# Tuning a minibinder against an archaeal lumazine synthase

The target is 6,7-dimethyl-8-ribityllumazine synthase from Thermococcus gammatolerans: MEVRTVEGGFIGKGLRMGVVVARFNDLLTGELLKGALDCFERHGVEEVDVVKVPGSFEIPLVAKKMAESGRYDAVLALGAVVRGETKHFDLVANEVAKGVANVSLDTGVPVIFGVITVEDELQGFNRAGVKSNKGFEYAMAALEMADLMRKMEE

The starting design is a 66-residue minibinder: SNEEYRENLKRIILKIYKKIDKLKRRLENGESDEDEEENYDPEGLKRRIAQLEKIARILIQMYEQQ

Predicted structure:
Amino acid sequence: MEVRTVEGGFIGKGLRMGVVVARFNDLLTGELLKGALDCFERHGVEEVDVVKVPGSFEIPLVAKKMAESGRYDAVLALGAVVRGETKHFDLVANEVAKGVANVSLDTGVPVIFGVITVEDELQGFNRAGVKSNKGFEYAMAALEMADLMRKMEE
Amino acid sequence: SNEEYRENLKRIILKIYKKIDKLKRRLENGESDEDEEENYDPEGLKRRIAQLEKIARILIQMYEQQ
Repeated sequence: MEVRTVEGGFIGKGLRMGVVVARFNDLLTGELLKGALDCFERHGVEEVDVVKVPGSFEIPLVAKKMAESGRYDAVLALGAVVRGETKHFDLVANEVAKGVANVSLDTGVPVIFGVITVEDELQGFNRAGVKSNKGFEYAMAALEMADLMRKMEE
Repeated sequence: SNEEYRENLKRIILKIYKKIDKLKRRLENGESDEDEEENYDPEGLKRRIAQLEKIARILIQMYEQQ
């Protein structure tokens, strides 16, 4: 039995990346964006568009517009949901995740779901800036998926 | 690295103080700004400032222990 494995790499040169980032919880989402842009820069991405939206709920609409534009090899969606902001903060995050997944399937453009859900802002800072940066990790996934899709078209 | 951890803490503490200063000016001036999805709420601003001051104290303690 012969096995062929196809994997995306992390070379960003020649890739065009889109980012949609929520302003709500801006201290956290700003750190996510910083980590993502650091990742893209370190991996040679030369073109990044950043689109800001009021909150995480507005992400899927803008992600779809970006994905449909044909301008991007991948789109990264960044947001933060902190417990107590709504009665149903889990439901908000789930609806955004479903919307983002649908955009990817509908358009064939990878849309990375980079919305953190945390119990409080301190937990948020530990995951985005202090101890690590999930934005960097999400950007790594965007690079990998962009490259994987290119390889699948060969 | 431990150096990156300390630099991250310092950067985030400074961002939090910058936000606190912005909120204190809104409280003093009675102004809304580009973040005005909400009506002016001085008690909400006071609560937010207190929350951020608490977070900053915790982060400063973490910084000083390194």

The target site combines helical residues (Asp26, Leu27, Glu31, Lys34, Glu121, Leu122, Phe125, Asn126) with a loop running from Ala128 to Lys131. Two binder helices cover it. Nothing here is measured in a lab: structures and effects are all computed predictions. Each variant is compared with the parent, meaning the best design so far.

## 1. Y5R and N8T

This pair is predicted to bind far more weakly, and yields no reliable pose. In the parent's first helix, Tyr5 rests against target Val130 and Lys131, while Asn8 hydrogen-bonds to the Gly129 backbone. Arginine may be repelled by Lys131, and threonine may be too short for that bond.

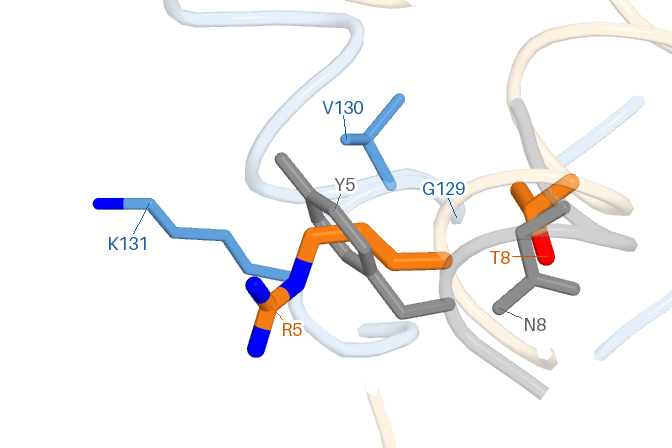
N8T and Y5R near target Gly129, Val130 and Lys131, with old side chains gray, new ones orange and target residues blue. These views use one predicted model apiece and draw its polar contacts as dashes; some don't hold up in repeat predictions, and the text doesn't count them.

## 2. Y5R and R48L

The predicted effect is strongly negative, again without a trustworthy pose. Besides replacing the Tyr5 ring, this variant removes the salt bridge from Arg48, in the second helix, to target Glu121. Leucine cannot pair with that charge.

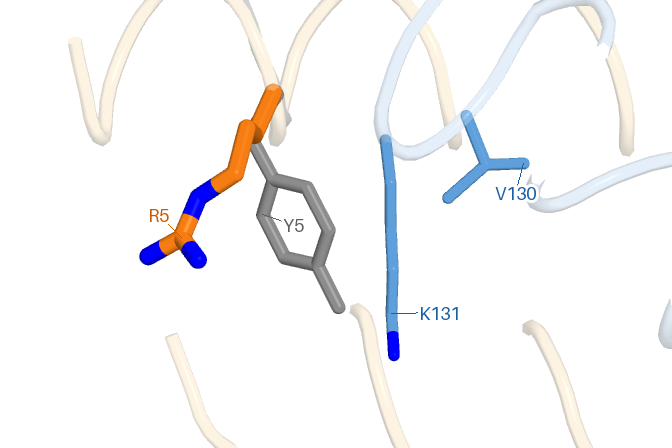
Y5R near target Val130 and Lys131, laid onto the parent's pose.

## 3. K15L and L59F

This variant outperforms the parent in silico. Position 15 trades a salt bridge with target Glu31 for packing against Leu27 and Glu31. Leu59 touches only target Leu122, whereas Phe59 also reaches Phe125 and Val130. Binder Arg11 stops packing against Lys34. Broader nonpolar contact plausibly explains the gain, though neither substitution is tested alone. Both carry forward.

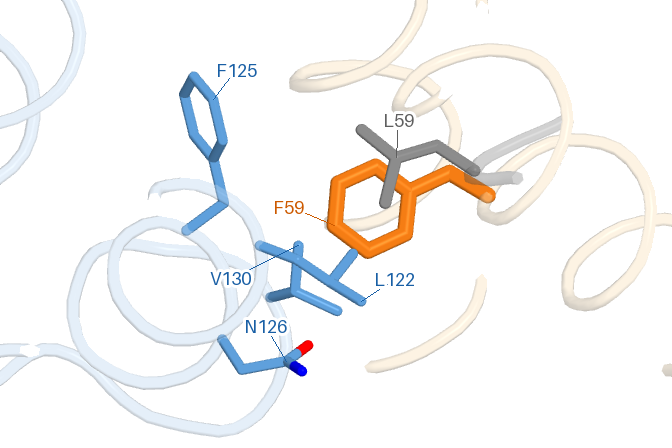
L59F beside target Leu122, Phe125, Asn126 and Val130.

## 4. Y5N and I55F

Together these score far below the new parent, leaving no dependable pose. Asparagine offers less surface than Tyr5 for covering target Val130. Ile55 sits against target Glu121 and Phe125, where a bulkier ring might not fit.

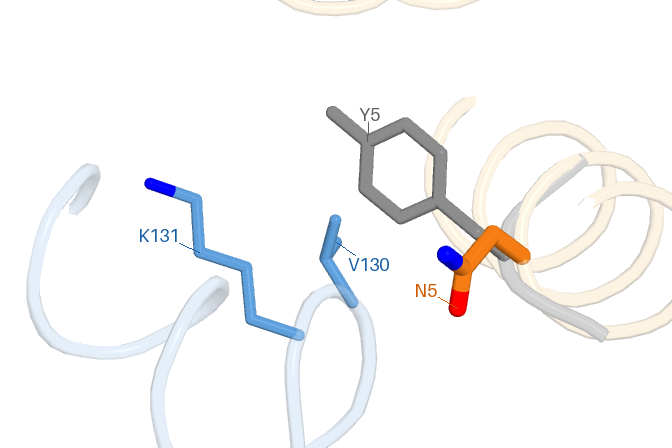
Y5N near target Val130 and Lys131, laid onto the parent's pose.

## 5. I12Y and L15H

The variant is predicted to bind more weakly. Ile12 contacts target Glu31, Phe125, Gly129 and Val130. Tyr12 keeps the first two, adds Leu27, Leu28 and Gly124, and hydrogen-bonds to the Ala128 backbone. His15 retains only Leu27.

The pose also shifts. Binder Tyr5 and Leu9 leave Val130, and Asn8 loses its bond to Gly129. New contacts, from Glu4 to Val130 and from Tyr5 to Phe125 and Lys131, apparently do not compensate.

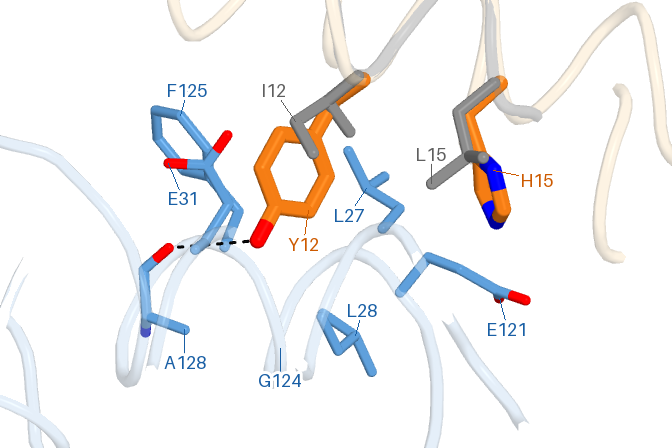
I12Y and L15H among target Leu27, Leu28, Glu31, Glu121, Gly124, Phe125 and Ala128, with the old binder laid onto the new pose.

## 6. Y5I and F59H

In silico, this combination underperforms badly, and its placement is uncertain. Both replaced rings contact target Val130 in the parent. Isoleucine has less reach than tyrosine, and histidine brings polarity to the greasy patch around target Leu122 and Phe125. Either could matter.

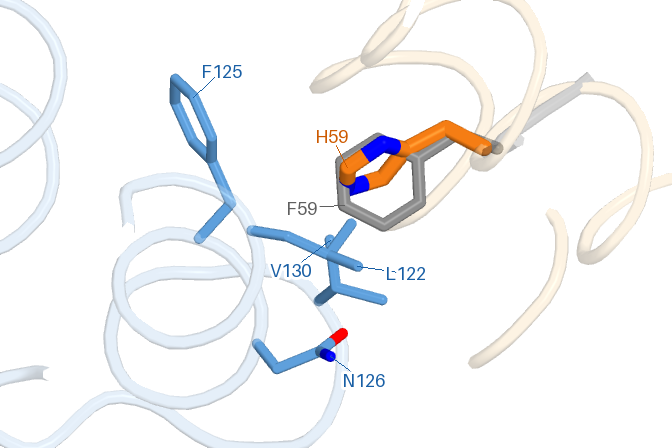
F59H near target Leu122, Phe125, Asn126 and Val130, laid onto the parent's pose.

## 7. Y5F and L15N

The result scores well below the parent, with no credible pose. Phenylalanine keeps the ring that meets target Val130, dropping only the hydroxyl. Asparagine seems a poor replacement for Leu15 against target Leu27, but the hydroxyl's importance cannot be ruled out.

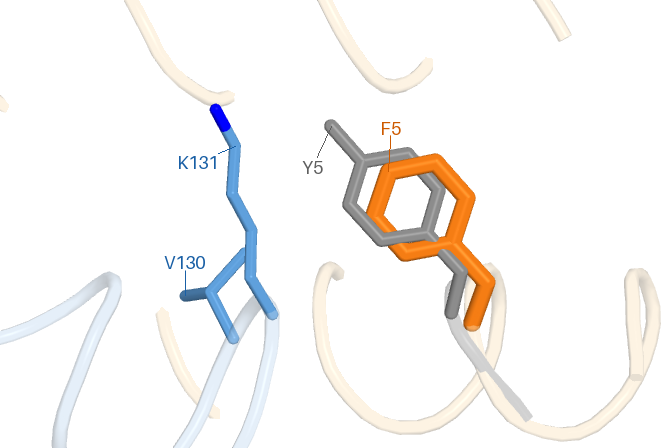
Y5F near target Val130 and Lys131, laid onto the parent's pose.

## 8. L52I and I58S

Predicted binding is much weaker, and no pose is convincing. Binder Leu52 only grazes target Leu27 and Glu121, while Ile58 lies against Leu122. Serine would give up most of that nonpolar surface, although the altered branching at 52 could also disturb the helix.

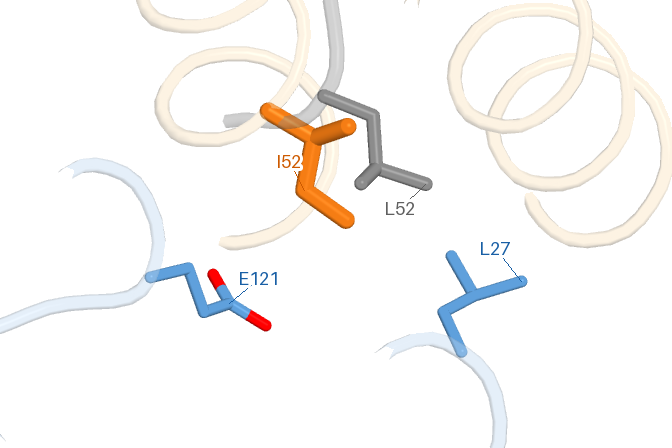
L52I beside target Leu27 and Glu121.

## 9. R11N and I12L

These have a large negative predicted effect and give no reliable pose. Arg11 forms a salt bridge with target Glu31, despite lying near the like-charged Lys34, and asparagine cannot replace it. Leucine preserves the hydrophobicity of Ile12 but changes its shape between the target's helices and loop.

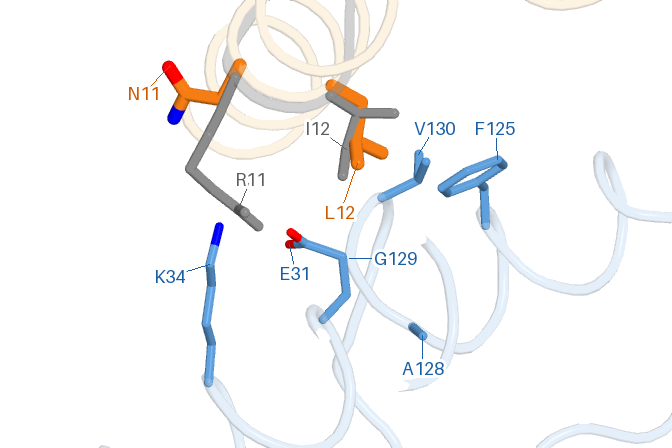
I12L and R11N near target Glu31, Lys34, Phe125, Ala128, Gly129 and Val130.

## 10. L52Q and F59Y

This variant falls far below the parent computationally, without a clear pose. Both substitutions add polarity. Tyrosine's hydroxyl may be unwelcome among target Leu122, Phe125 and Val130. Given how lightly Leu52 touches the target, glutamine might instead upset the binder's own packing.

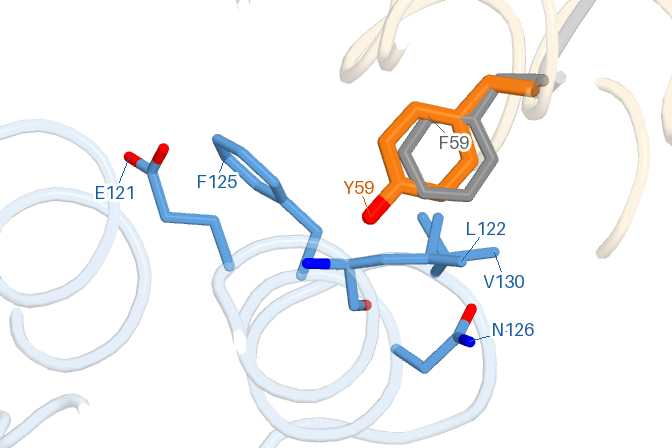
F59Y near target Glu121, Leu122, Phe125, Asn126 and Val130, laid onto the parent's pose.

## 11. K19M and I58L

The pair is expected to bind far more weakly, and the model cannot place it with confidence. Lys19 touches target Leu27 and forms a salt bridge with Asp26, which methionine cannot make. Leucine at 58 remains nonpolar but might meet target Leu122 differently.

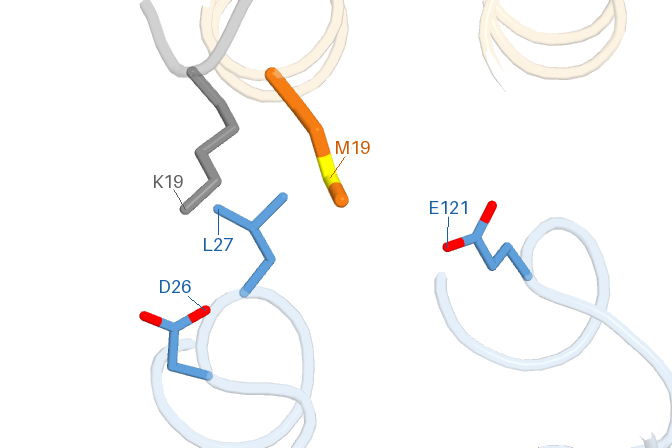
K19M beside target Asp26, Leu27 and Glu121.

## 12. N29T and M62E

This variant scores above the parent. Neither position, in the first and second helix respectively, touches the target consistently before or after, so contacts do not explain the gain. Both substitutions join the parent.

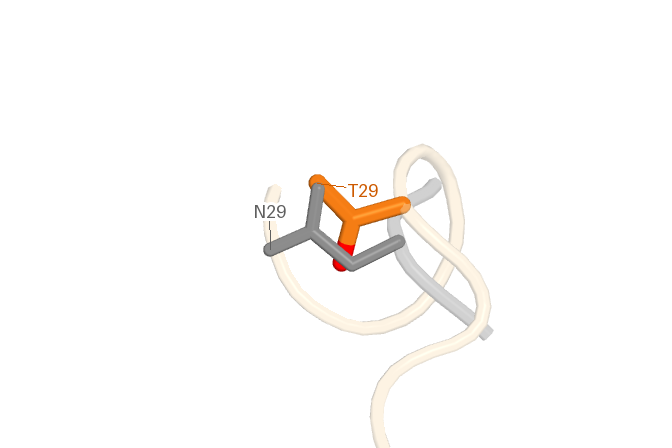
N29T, with no target residue close enough to be drawn.

## 13. I12Y and R48H

The predicted effect is negative. Tyr12 keeps the contacts of Ile12 and again hydrogen-bonds to the target's Ala128 backbone. His48 replaces the Glu121 salt bridge with a hydrogen bond and packing. Elsewhere, binder Ile58 loses Leu122, Leu52 gains Phe125, and Asp35 pairs with target Arg23 while approaching the like-charged Asp26. The lost charge pair or crowding by tyrosine may outweigh the additions.

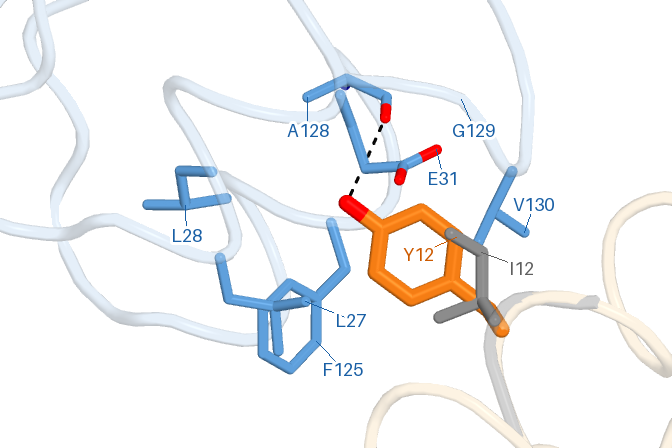
I12Y among target Leu27, Leu28, Glu31, Phe125, Ala128, Gly129 and Val130.

## 14. I55Q and F59L

The variant underperforms by a wide margin in silico. Gln55 gains a hydrogen bond to target Glu121 and contact with Leu122, but loses Phe125. Leu59 keeps Leu122 while giving up Phe125 and Val130. Uncovering Phe125 from two positions at once is a likely cause.

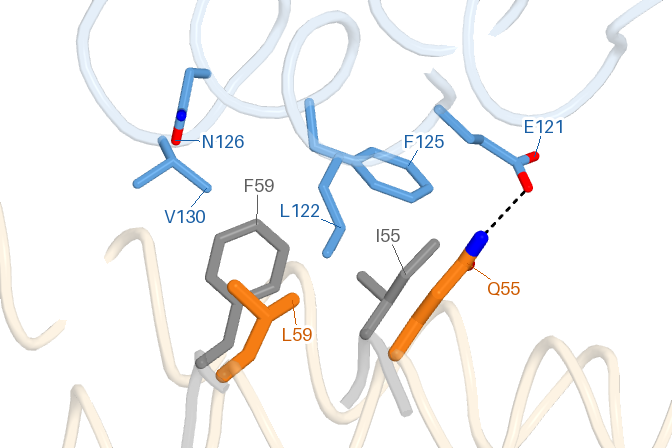
I55Q and F59L near target Glu121, Leu122, Phe125, Asn126 and Val130.

## 15. L9Y and I16Q

Much weaker binding is predicted, with no dependable pose. In the parent, Leu9 contacts target Val130 and Ile16 contacts Phe125. Tyrosine could crowd the loop, and glutamine is a polar partner for an aromatic ring.

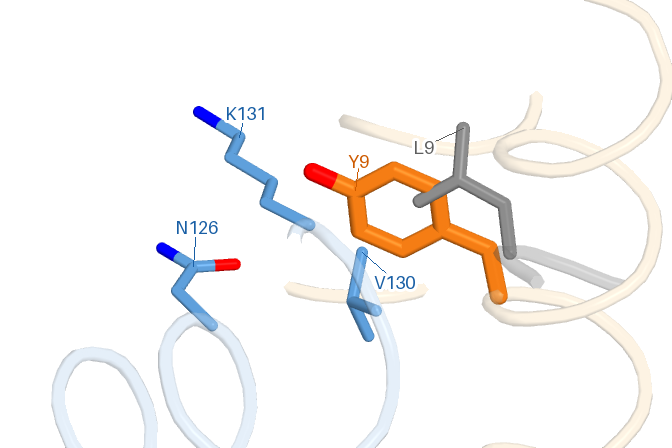
L9Y near target Asn126, Val130 and Lys131.

## 16. K19E and L52T

This pair scores far below the parent, and its pose is unresolved. In this parent, Lys19 touches target Leu27 without the earlier salt bridge, but glutamate could still be repelled by nearby Asp26. Threonine also shrinks the nonpolar side chain at 52.

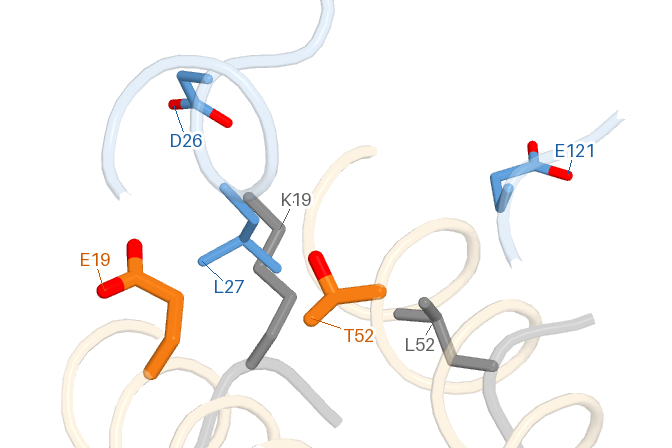
K19E and L52T near target Asp26, Leu27 and Glu121.

## The resulting design

The best overall is variant 12, which carries K15L, N29T, L59F and M62E. It scores far above the starting design and has a confidently predicted interface: SNEEYRENLKRIILLIYKKIDKLKRRLETGESDEDEEENYDPEGLKRRIAQLEKIARIFIQEYEQQ

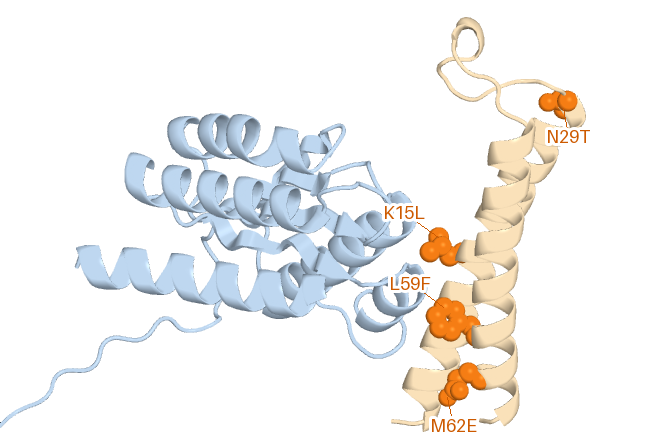
The whole final complex, with the target pale blue, the binder pale orange and side chains that differ from the start as orange spheres.

## What this target wants

The predictions favor nonpolar coverage of target Phe125, Leu122, Val130 and Leu27. Binder Ile12, Ile16, Ile55 and Phe59 surround Phe125, Ile58 and Phe59 cover Leu122, and Leu15 and Lys19 meet Leu27. At the loop, the favored design puts Tyr5 and Leu9 against Val130, with Asn8 hydrogen-bonding to the Gly129 and Val130 backbone. Around these, it keeps positive charges facing target acids: Arg11 with Glu31, and Arg48 with Glu121.

Because substitutions come in pairs, individual preferences remain inferences. Still, the predictions argue against replacing Tyr5 or Leu52, enlarging Ile12, removing the positive charge at 11, 19 or 48, and putting neutral polar side chains at 15, 16, 55, 58 or 59. Variants that gain a hydrogen bond while losing established packing all score below their parents.